# A minibinder against a bacterial helix-turn-helix regulator

The site on this bacterial helix-turn-helix transcriptional regulator posed a mixed chemical problem. Greasy side chains from several helices lay next to polar groups and a short loop, so a binder had to cover nonpolar surface without burying hydrogen-bonding groups that had no partner. All structures and binding outcomes described here were computed, and none came from an experiment.

Target sequence: MVYQLNSSKLKLIRGLMGVTQKQFADLVGVDTKSVSAWEVGRSIANQDNVKRVVQFVGEKNFEQIDAWFYNTDTQRLMNDLQRKVSPTCVH

Starting sequence of the 92-residue binder: SLEEFRKRFSSKTLVALNLQARVFLGYWKLEEKKGKKLKSLEVKLLGGIIVKGTKLSKNKVKVTVRDKKTGIIADFIVDVKTNEVELISMKQ

Computed backbone of the complex, before any changes:
Amino acid sequence: MVYQLNSSKLKLIRGLMGVTQKQFADLVGVDTKSVSAWEVGRSIANQDNVKRVVQFVGEKNFEQIDAWFYNTDTQRLMNDLQRKVSPTCVH
Amino acid sequence: SLEEFRKRFSSKTLVALNLQARVFLGYWKLEEKKGKKLKSLEVKLLGGIIVKGTKLSKNKVKVTVRDKKTGIIADFIVDVKTNEVELISMKQ
């Protein structure tokens, strides 16, 4: 199964985990600067890093999140997450 | 029952609880490598929800969810190996 990870899907996963980019990187086993770059769309995670994310999240969980992402209800969730995350990034 | 639980909690909530349990177990492993013992972990989610995890075993976490808006406190057992989530108590 080839998994795909774009910036919006990554933000959703991290938001559901409730962790910072550094915490996400530590838990998943990737570099923190890479997580930042992926989330702003400056670069795209390679397949090794996508696999690390999927292995941490769990394949079933990732597939359910992936299915939600291509559903209209997922757009509402993304809007809520973006509104809640912004205040902590100011500091 | 499980049917009543699923009627009250969306599939998104069940996945979020599973992810929270995996986060707690992940932090426990990281702190163990540093020679430290992790007590409980709290994570603040959207909408005024606080999640606390207590390790039960290698793959099981007791997850306590408090919803500040409703006053609901719910305890779950999450098995990250089977992906099963069981509601064990709920009060308001």

The starting design laid its helix 2 across the site, with strand 1 alongside. Each trial changed the reference, meaning the best design up to that point.

## The middle of helix 2 and strand 1

Trial 1 made the change V23W in helix 2, where the binder's valine had packed against the target's M17, V19, L27 and F56. With V23W, predicted association with the target deteriorated sharply, and the starting design stayed the reference. The variant could not be placed on the target with confidence, so its contacts were unknown. An indole ring was probably too large for the space the valine had filled.

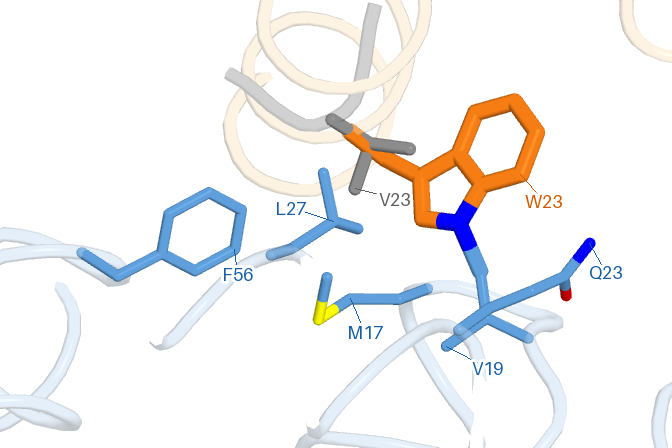
V23W beside the target's M17, V19, L27 and F56, with the old side chain in gray, the new one in orange and target residues in blue. Throughout, dashed lines are the polar contacts of just the one model drawn; only those that persist from model to model count as bonds in the text.

Trial 2 tested L19I one helical turn away, where the binder's leucine had rested on the target's L16, M17 and V57. The variant's predicted binding roughly paralleled the reference, and the change was not kept. Isoleucine reached the same target residues, although the binder shifted, its V23 losing the target's V19 and L27 and its L46 losing the target's K84. An aliphatic side chain of equal size seemed an adequate substitute.

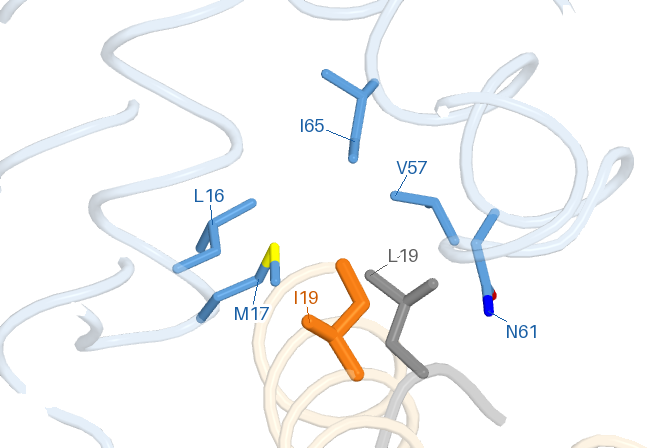
L19I with the target's L16, M17, V57, N61 and I65.

Trial 3 introduced L46A on strand 1, where the binder's leucine had leaned on the target's K84. The target was predicted to find this variant a tighter partner, and it became the reference. Alanine made no lasting contact, and the binder's V23 no longer touched the target's V19. These losses did not explain the gain, though they suggested that the contact with K84 had been worth little.

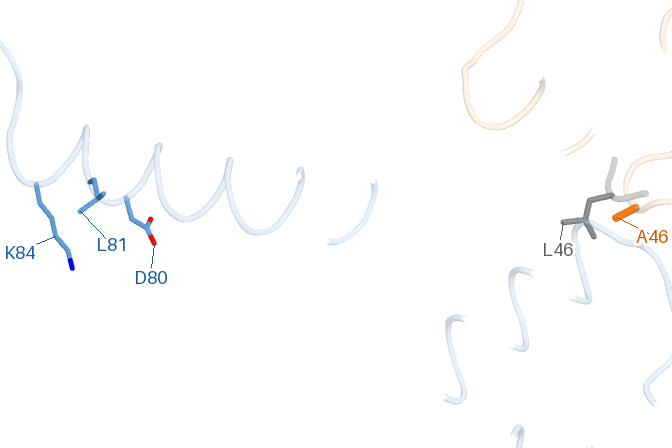
L46A near the target's D80, L81 and K84.

Trial 4 made L19W, replacing the binder leucine that sat on the target's L16, M17 and V57. When it was introduced into the reference, computed binding was greatly weakened, and the change was dropped. Tryptophan added the target's I13, N61 and I65 to its contacts, but the binder moved. Its V15 came away from the target's N61 and Q64, and its R22 stopped packing on the target's F56. The ring apparently made room for itself at its neighbours' expense.

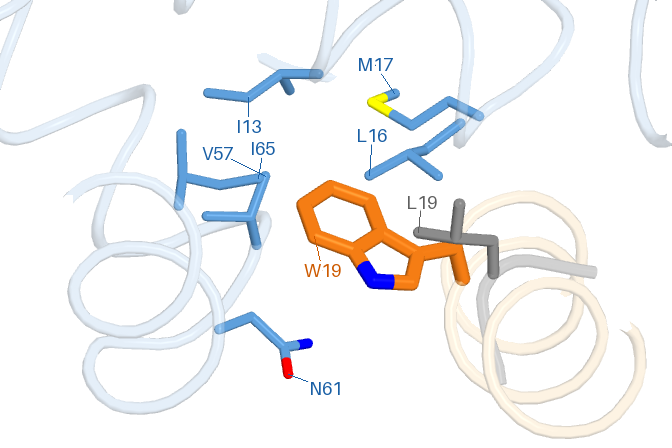
L19W among the target's I13, L16, M17, V57, N61 and I65, with the old binder laid onto the new pose.

## Around the target's F56 and D26

Trial 5 combined R22M in helix 2 with N83V on strand 5. The binder's R22 had packed on the target's F56 and V57 and hydrogen-bonded to their backbone, while its N83 had only grazed the target's K60 and N61. With this pair, modelled association deteriorated badly, and neither change was kept. Methionine preserved the packing but not the hydrogen bonds, and valine settled against the target's K60. The pose shifted, with the binder's V23 trading the target's F56 for V19. The lost bonds may have mattered, but the two changes could not be separated.

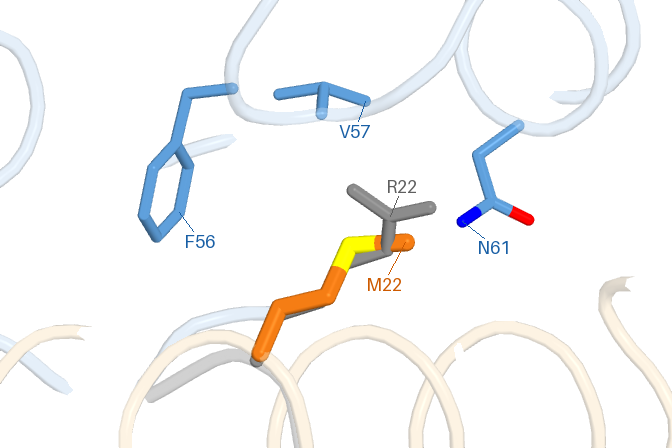
R22M beside the target's F56, V57 and N61, with the old binder laid onto the new pose.

Trial 6 tested L30V farther along helix 2, where the binder's leucine had touched the target's D26. The variant underperformed the reference in predicted binding and was set aside. Valine had no stable contact with the target, although the binder's V23 regained the target's V19. The shorter side chain probably could not span the gap to D26.

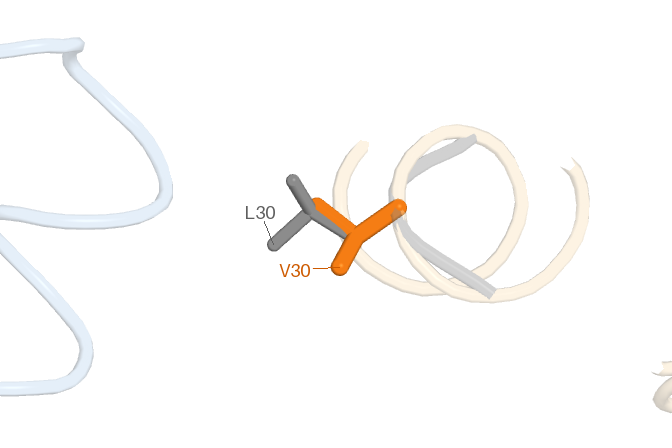
L30V with the old binder laid onto the new pose and no target residue near enough to be drawn.

Trial 7 paired R22K with G26L. The binder's R22 had both packed and hydrogen-bonded at the target's F56 and V57, and its G26 had scarcely reached the target's L27 and F56. The target was expected to find this variant a much looser partner, so the reference stood. Lysine kept the backbone hydrogen bonds but packed only on F56, while the new leucine pressed on L27 and F56 and the pose moved. Those bonds were evidently not enough. Bulk in place of glycine may have displaced the helix, though neither change was tested alone.

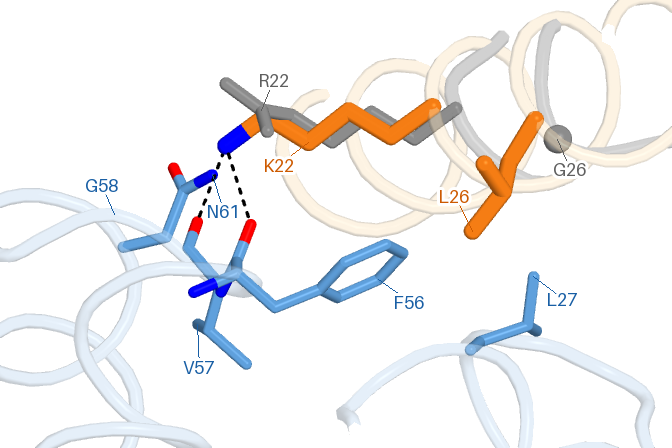
R22K and G26L with the target's L27, F56, V57, G58 and N61, the old binder laid onto the new pose.

Trial 8 brought R22F together with L30K, replacing the binder arginine bonded to the backbone of the target's F56 and V57 and the binder leucine on the target's D26. When both were introduced, predicted binding improved, and this variant, still carrying L46A, became the reference. Phenylalanine only brushed the target's F56, V57 and N61, and lysine kept the packing on D26.

Elsewhere, the binder's A16, L19 and Q20 gained packing on the target's L16, N61 and M17, respectively. The binder's Q20 lost its hydrogen bond to the backbone of M17, and its Y27 let go of the target's Q23. A long, positive side chain plausibly suited the acidic D26, and the helix may have seated better, but neither change could be credited alone. The arginine's hydrogen bonds were dispensable in this combination.

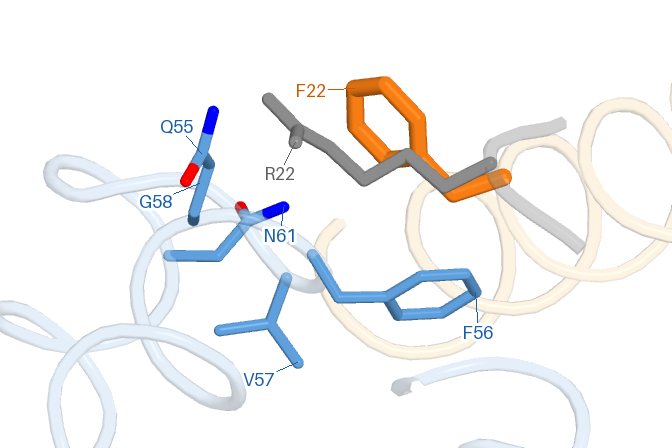
R22F near the target's Q55, F56, V57, G58 and N61.

## Along the target's L16 to T20

Trial 9 made Q20H in helix 2. The binder's glutamine had hydrogen-bonded to the backbone of the target's L16 and packed on its M17. With Q20H, predicted association held about level, and the reference was unchanged. Histidine reproduced both interactions, though the binder's N18 lost its hydrogen bond to the target's N61. A donor of similar reach seemed able to do the same job.

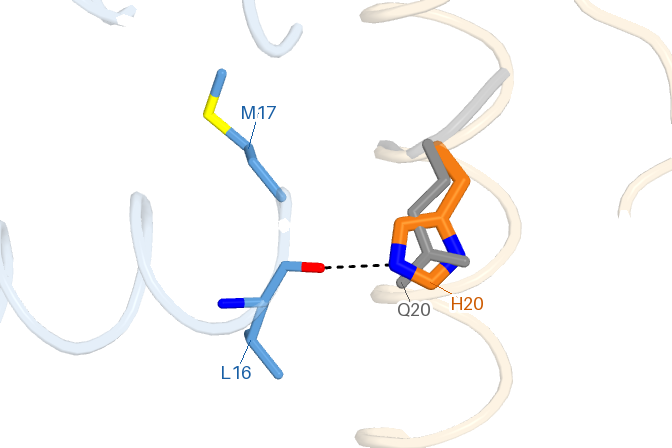
Q20H against the target's L16 and M17.

Trial 10 tested A46L, restoring the original residue on strand 1. By now the binder's A46 packed on the target's G18 and shared a backbone-to-backbone hydrogen bond with it. The variant outperformed the reference in computed binding and took its place. Leucine kept those interactions and extended the packing to the target's V19 and T20. In the starting design it had faced the target's K84 instead, which likely explained the contrast with trial 3: with the strand against the loop, a larger nonpolar side chain had useful surface to cover.

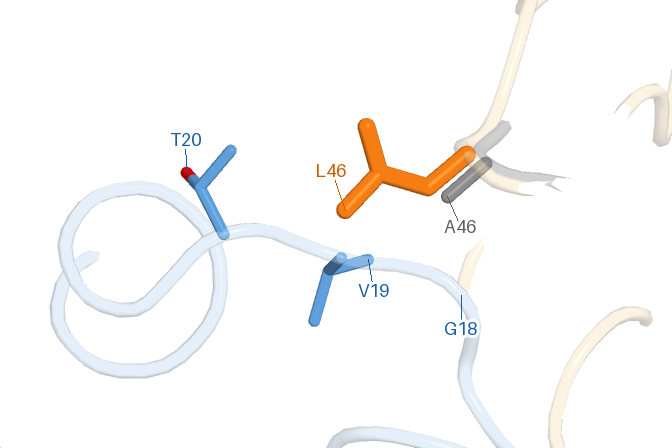
A46L at the target's G18, V19 and T20.

Trial 11 combined L19F with Q20N. The binder's L19 had packed on the target's L16, M17, V57 and N61, and its Q20 had bonded to the backbone of L16 while touching M17. The target was predicted to find this a far looser partner, and both changes were discarded. Phenylalanine also reached the target's I13 and I65, and asparagine bonded to the backbone of L16 and M17. However, the binder's V15 lost the target's N61 and I65, and its N18 lost the bond to N61. The resemblance to L19W pointed to crowding by the ring, without clearing the asparagine.

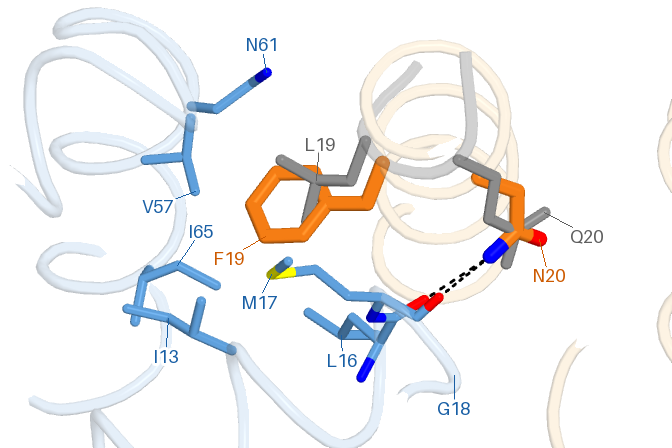
L19F and Q20N with the target's I13, L16, M17, G18, V57, N61 and I65.

Trial 12 paired L19Y with Y27A. The binder's L19 had lain against the target's L16, M17, V57 and N61, and its Y27 against the target's L27. When these entered the reference, predicted binding was severely weakened, and they were not retained. No reliable pose emerged. Another ring at position 19 was a plausible cause, but removing the binder's tyrosine at 27 could also have contributed.

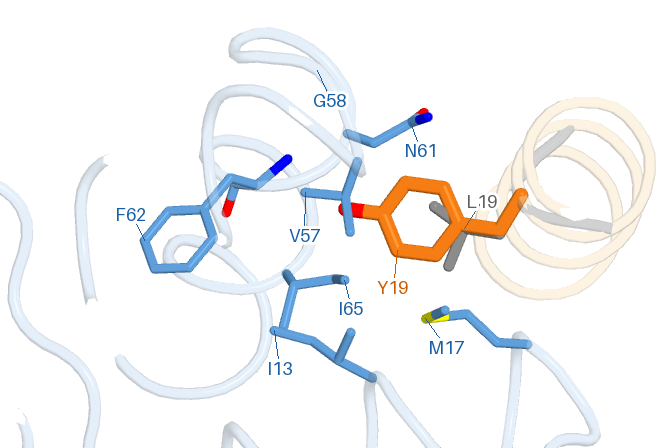
L19Y near the target's I13, M17, V57, G58, N61, F62 and I65, with the variant laid onto the earlier design's pose.

Trial 13 made Q20S and F22A. The binder's Q20 had engaged the target's L16 backbone and M17, and its F22 packed on the target's F56 in the current reference. With both changes, modelled association deteriorated, and the reference stood. Serine hardly reached L16, and alanine hardly reached F56. Both were probably too short, though the share of each in the loss was unknown.

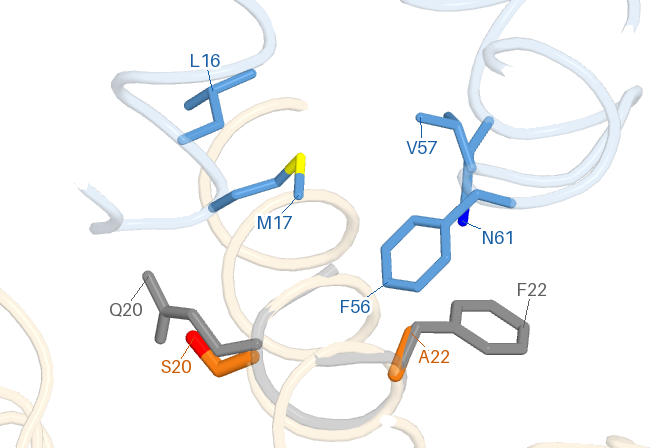
Q20S and F22A with the target's L16, M17, F56, V57 and N61.

Trial 14 combined A16N in helix 2 with L45I on strand 1. The binder's A16 had touched the target's L16, and its L45 the target's G18. The variant's predicted binding fell far below the reference, and it was dropped. Both new residues kept those partners, but the binder's Q20 lost the target's M17 and its L46 lost the target's T20. A polar amide against leucine, or branching near the backbone beside the loop, might have disturbed the fit, although the contacts did not settle which.

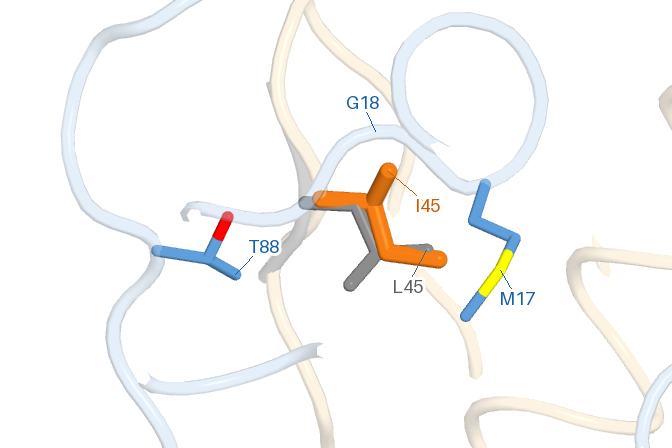
L45I near the target's M17, G18 and T88, with the old binder laid onto the new pose.

## The hydrophobic patch around the target's M17

Trial 15 tested V23L, where the binder's valine sat among the target's M17, V19, L27 and F56. The target was expected to find the variant a much looser partner, so valine stayed. Leucine touched the same residues, and the binder's F22 gained the target's V57 and G58. Farther up the helix, the binder's S11 lost its hydrogen bond to the target's W68, and its V15 and N18 lost their interactions with the target's N61. Even one extra carbon seemed enough to lever the helix out of place.

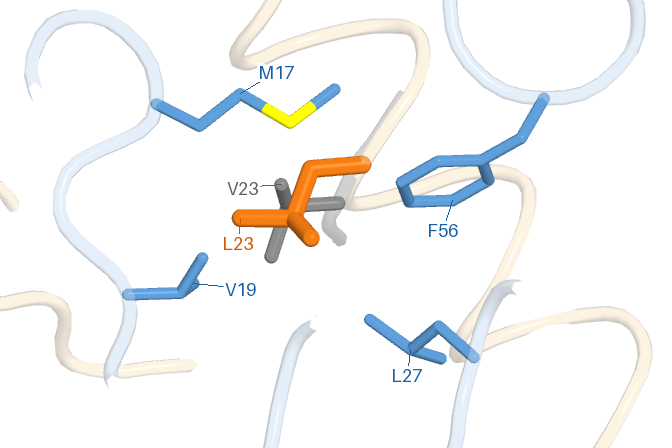
V23L among the target's M17, V19, L27 and F56.

Trial 16 made L19H, replacing the binder leucine on the target's L16, M17, V57 and N61. When it was introduced, computed binding was greatly weakened, and the change was not kept. Histidine touched L16, M17 and I65 but gave up V57 and N61. The binder's S11 lost its bond to the target's W68, its K12 left the target's L16, and its V15 swapped the target's N61 for L16. A flat, polar ring probably matched this greasy hollow in neither shape nor chemistry.

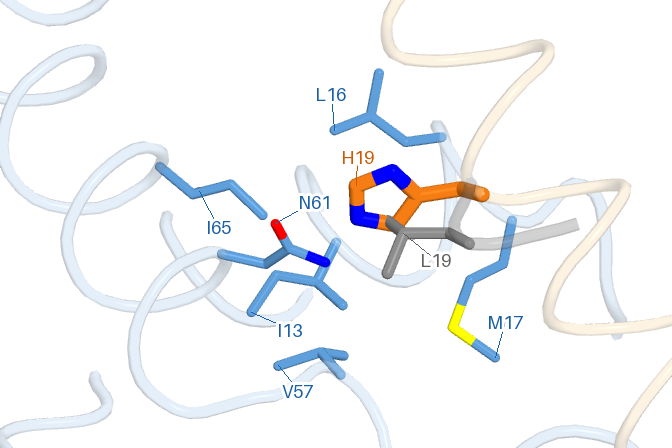
L19H among the target's I13, L16, M17, V57, N61 and I65.

Trial 17 paired V23I with L46M. The binder's V23 had packed on the target's M17, V19, L27 and F56, while its L46 covered the target's G18 to T20 and bonded to the G18 backbone. With this pair, predicted association deteriorated sharply, and the reference remained. Both replacements kept their contacts, but the binder's K30 lost its packing on the target's D26 and its L45 came off the target's G18. Extra bulk at position 23 fitted the earlier results as a cause, though methionine might have shared the blame.

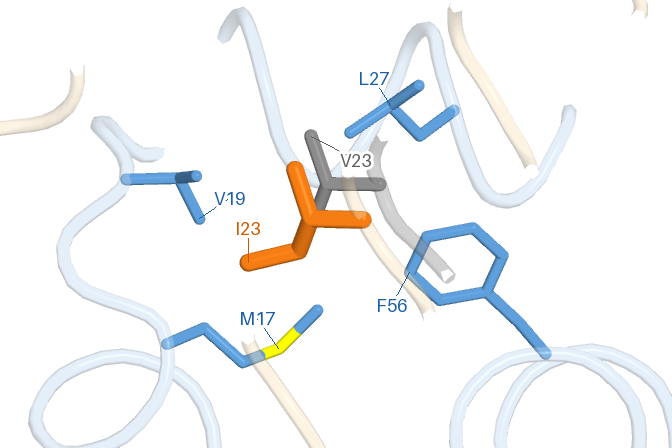
V23I among the target's M17, V19, L27 and F56.

## The interface as a whole

The best design was the one from trial 10. It differed from the start only by R22F and L30K, since L46A had been reversed. It was predicted to bind far better than the starting design, and its interface was modelled with confidence.

Final sequence: SLEEFRKRFSSKTLVALNLQAFVFLGYWKKEEKKGKKLKSLEVKLLGGIIVKGTKLSKNKVKVTVRDKKTGIIADFIVDVKTNEVELISMKQ

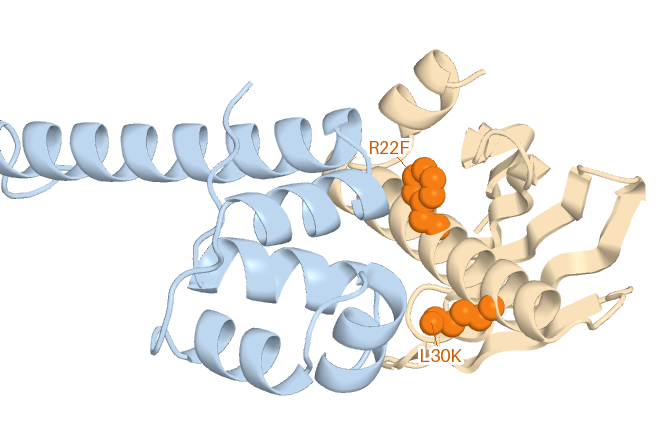
The whole final complex, with the target in pale blue, the binder in pale orange and side chains that differ from the start as orange spheres.

The predictions favored compact aliphatic side chains at the centre of the binder's helix 2. Position 19 suited leucine, or about equally isoleucine, against the target's L16, M17 and V57. Position 23 suited valine against the target's M17, V19, L27 and F56. Toward the start of the helix, the binder's S11, K12, V15 and N18, none of them varied, held the target's surface around N61 and W68.

Around that core, the predictions favored a donor such as glutamine or histidine at binder position 20, long enough to reach the target's L16 backbone. They favored F22 on the target's F56 together with K30, which in the final model packed on the target's D26 and L27 and bonded to the D26 backbone. Leucine was preferred to alanine at binder position 46 once strand 1 lay against the target's G18 to T20 loop.

The predictions argued against rings at binder position 19, anything larger than valine at 23, and shortening position 30 or positions 20 and 22 together. Extra contacts at one position were a poor guide when the rest of the helix lost its own.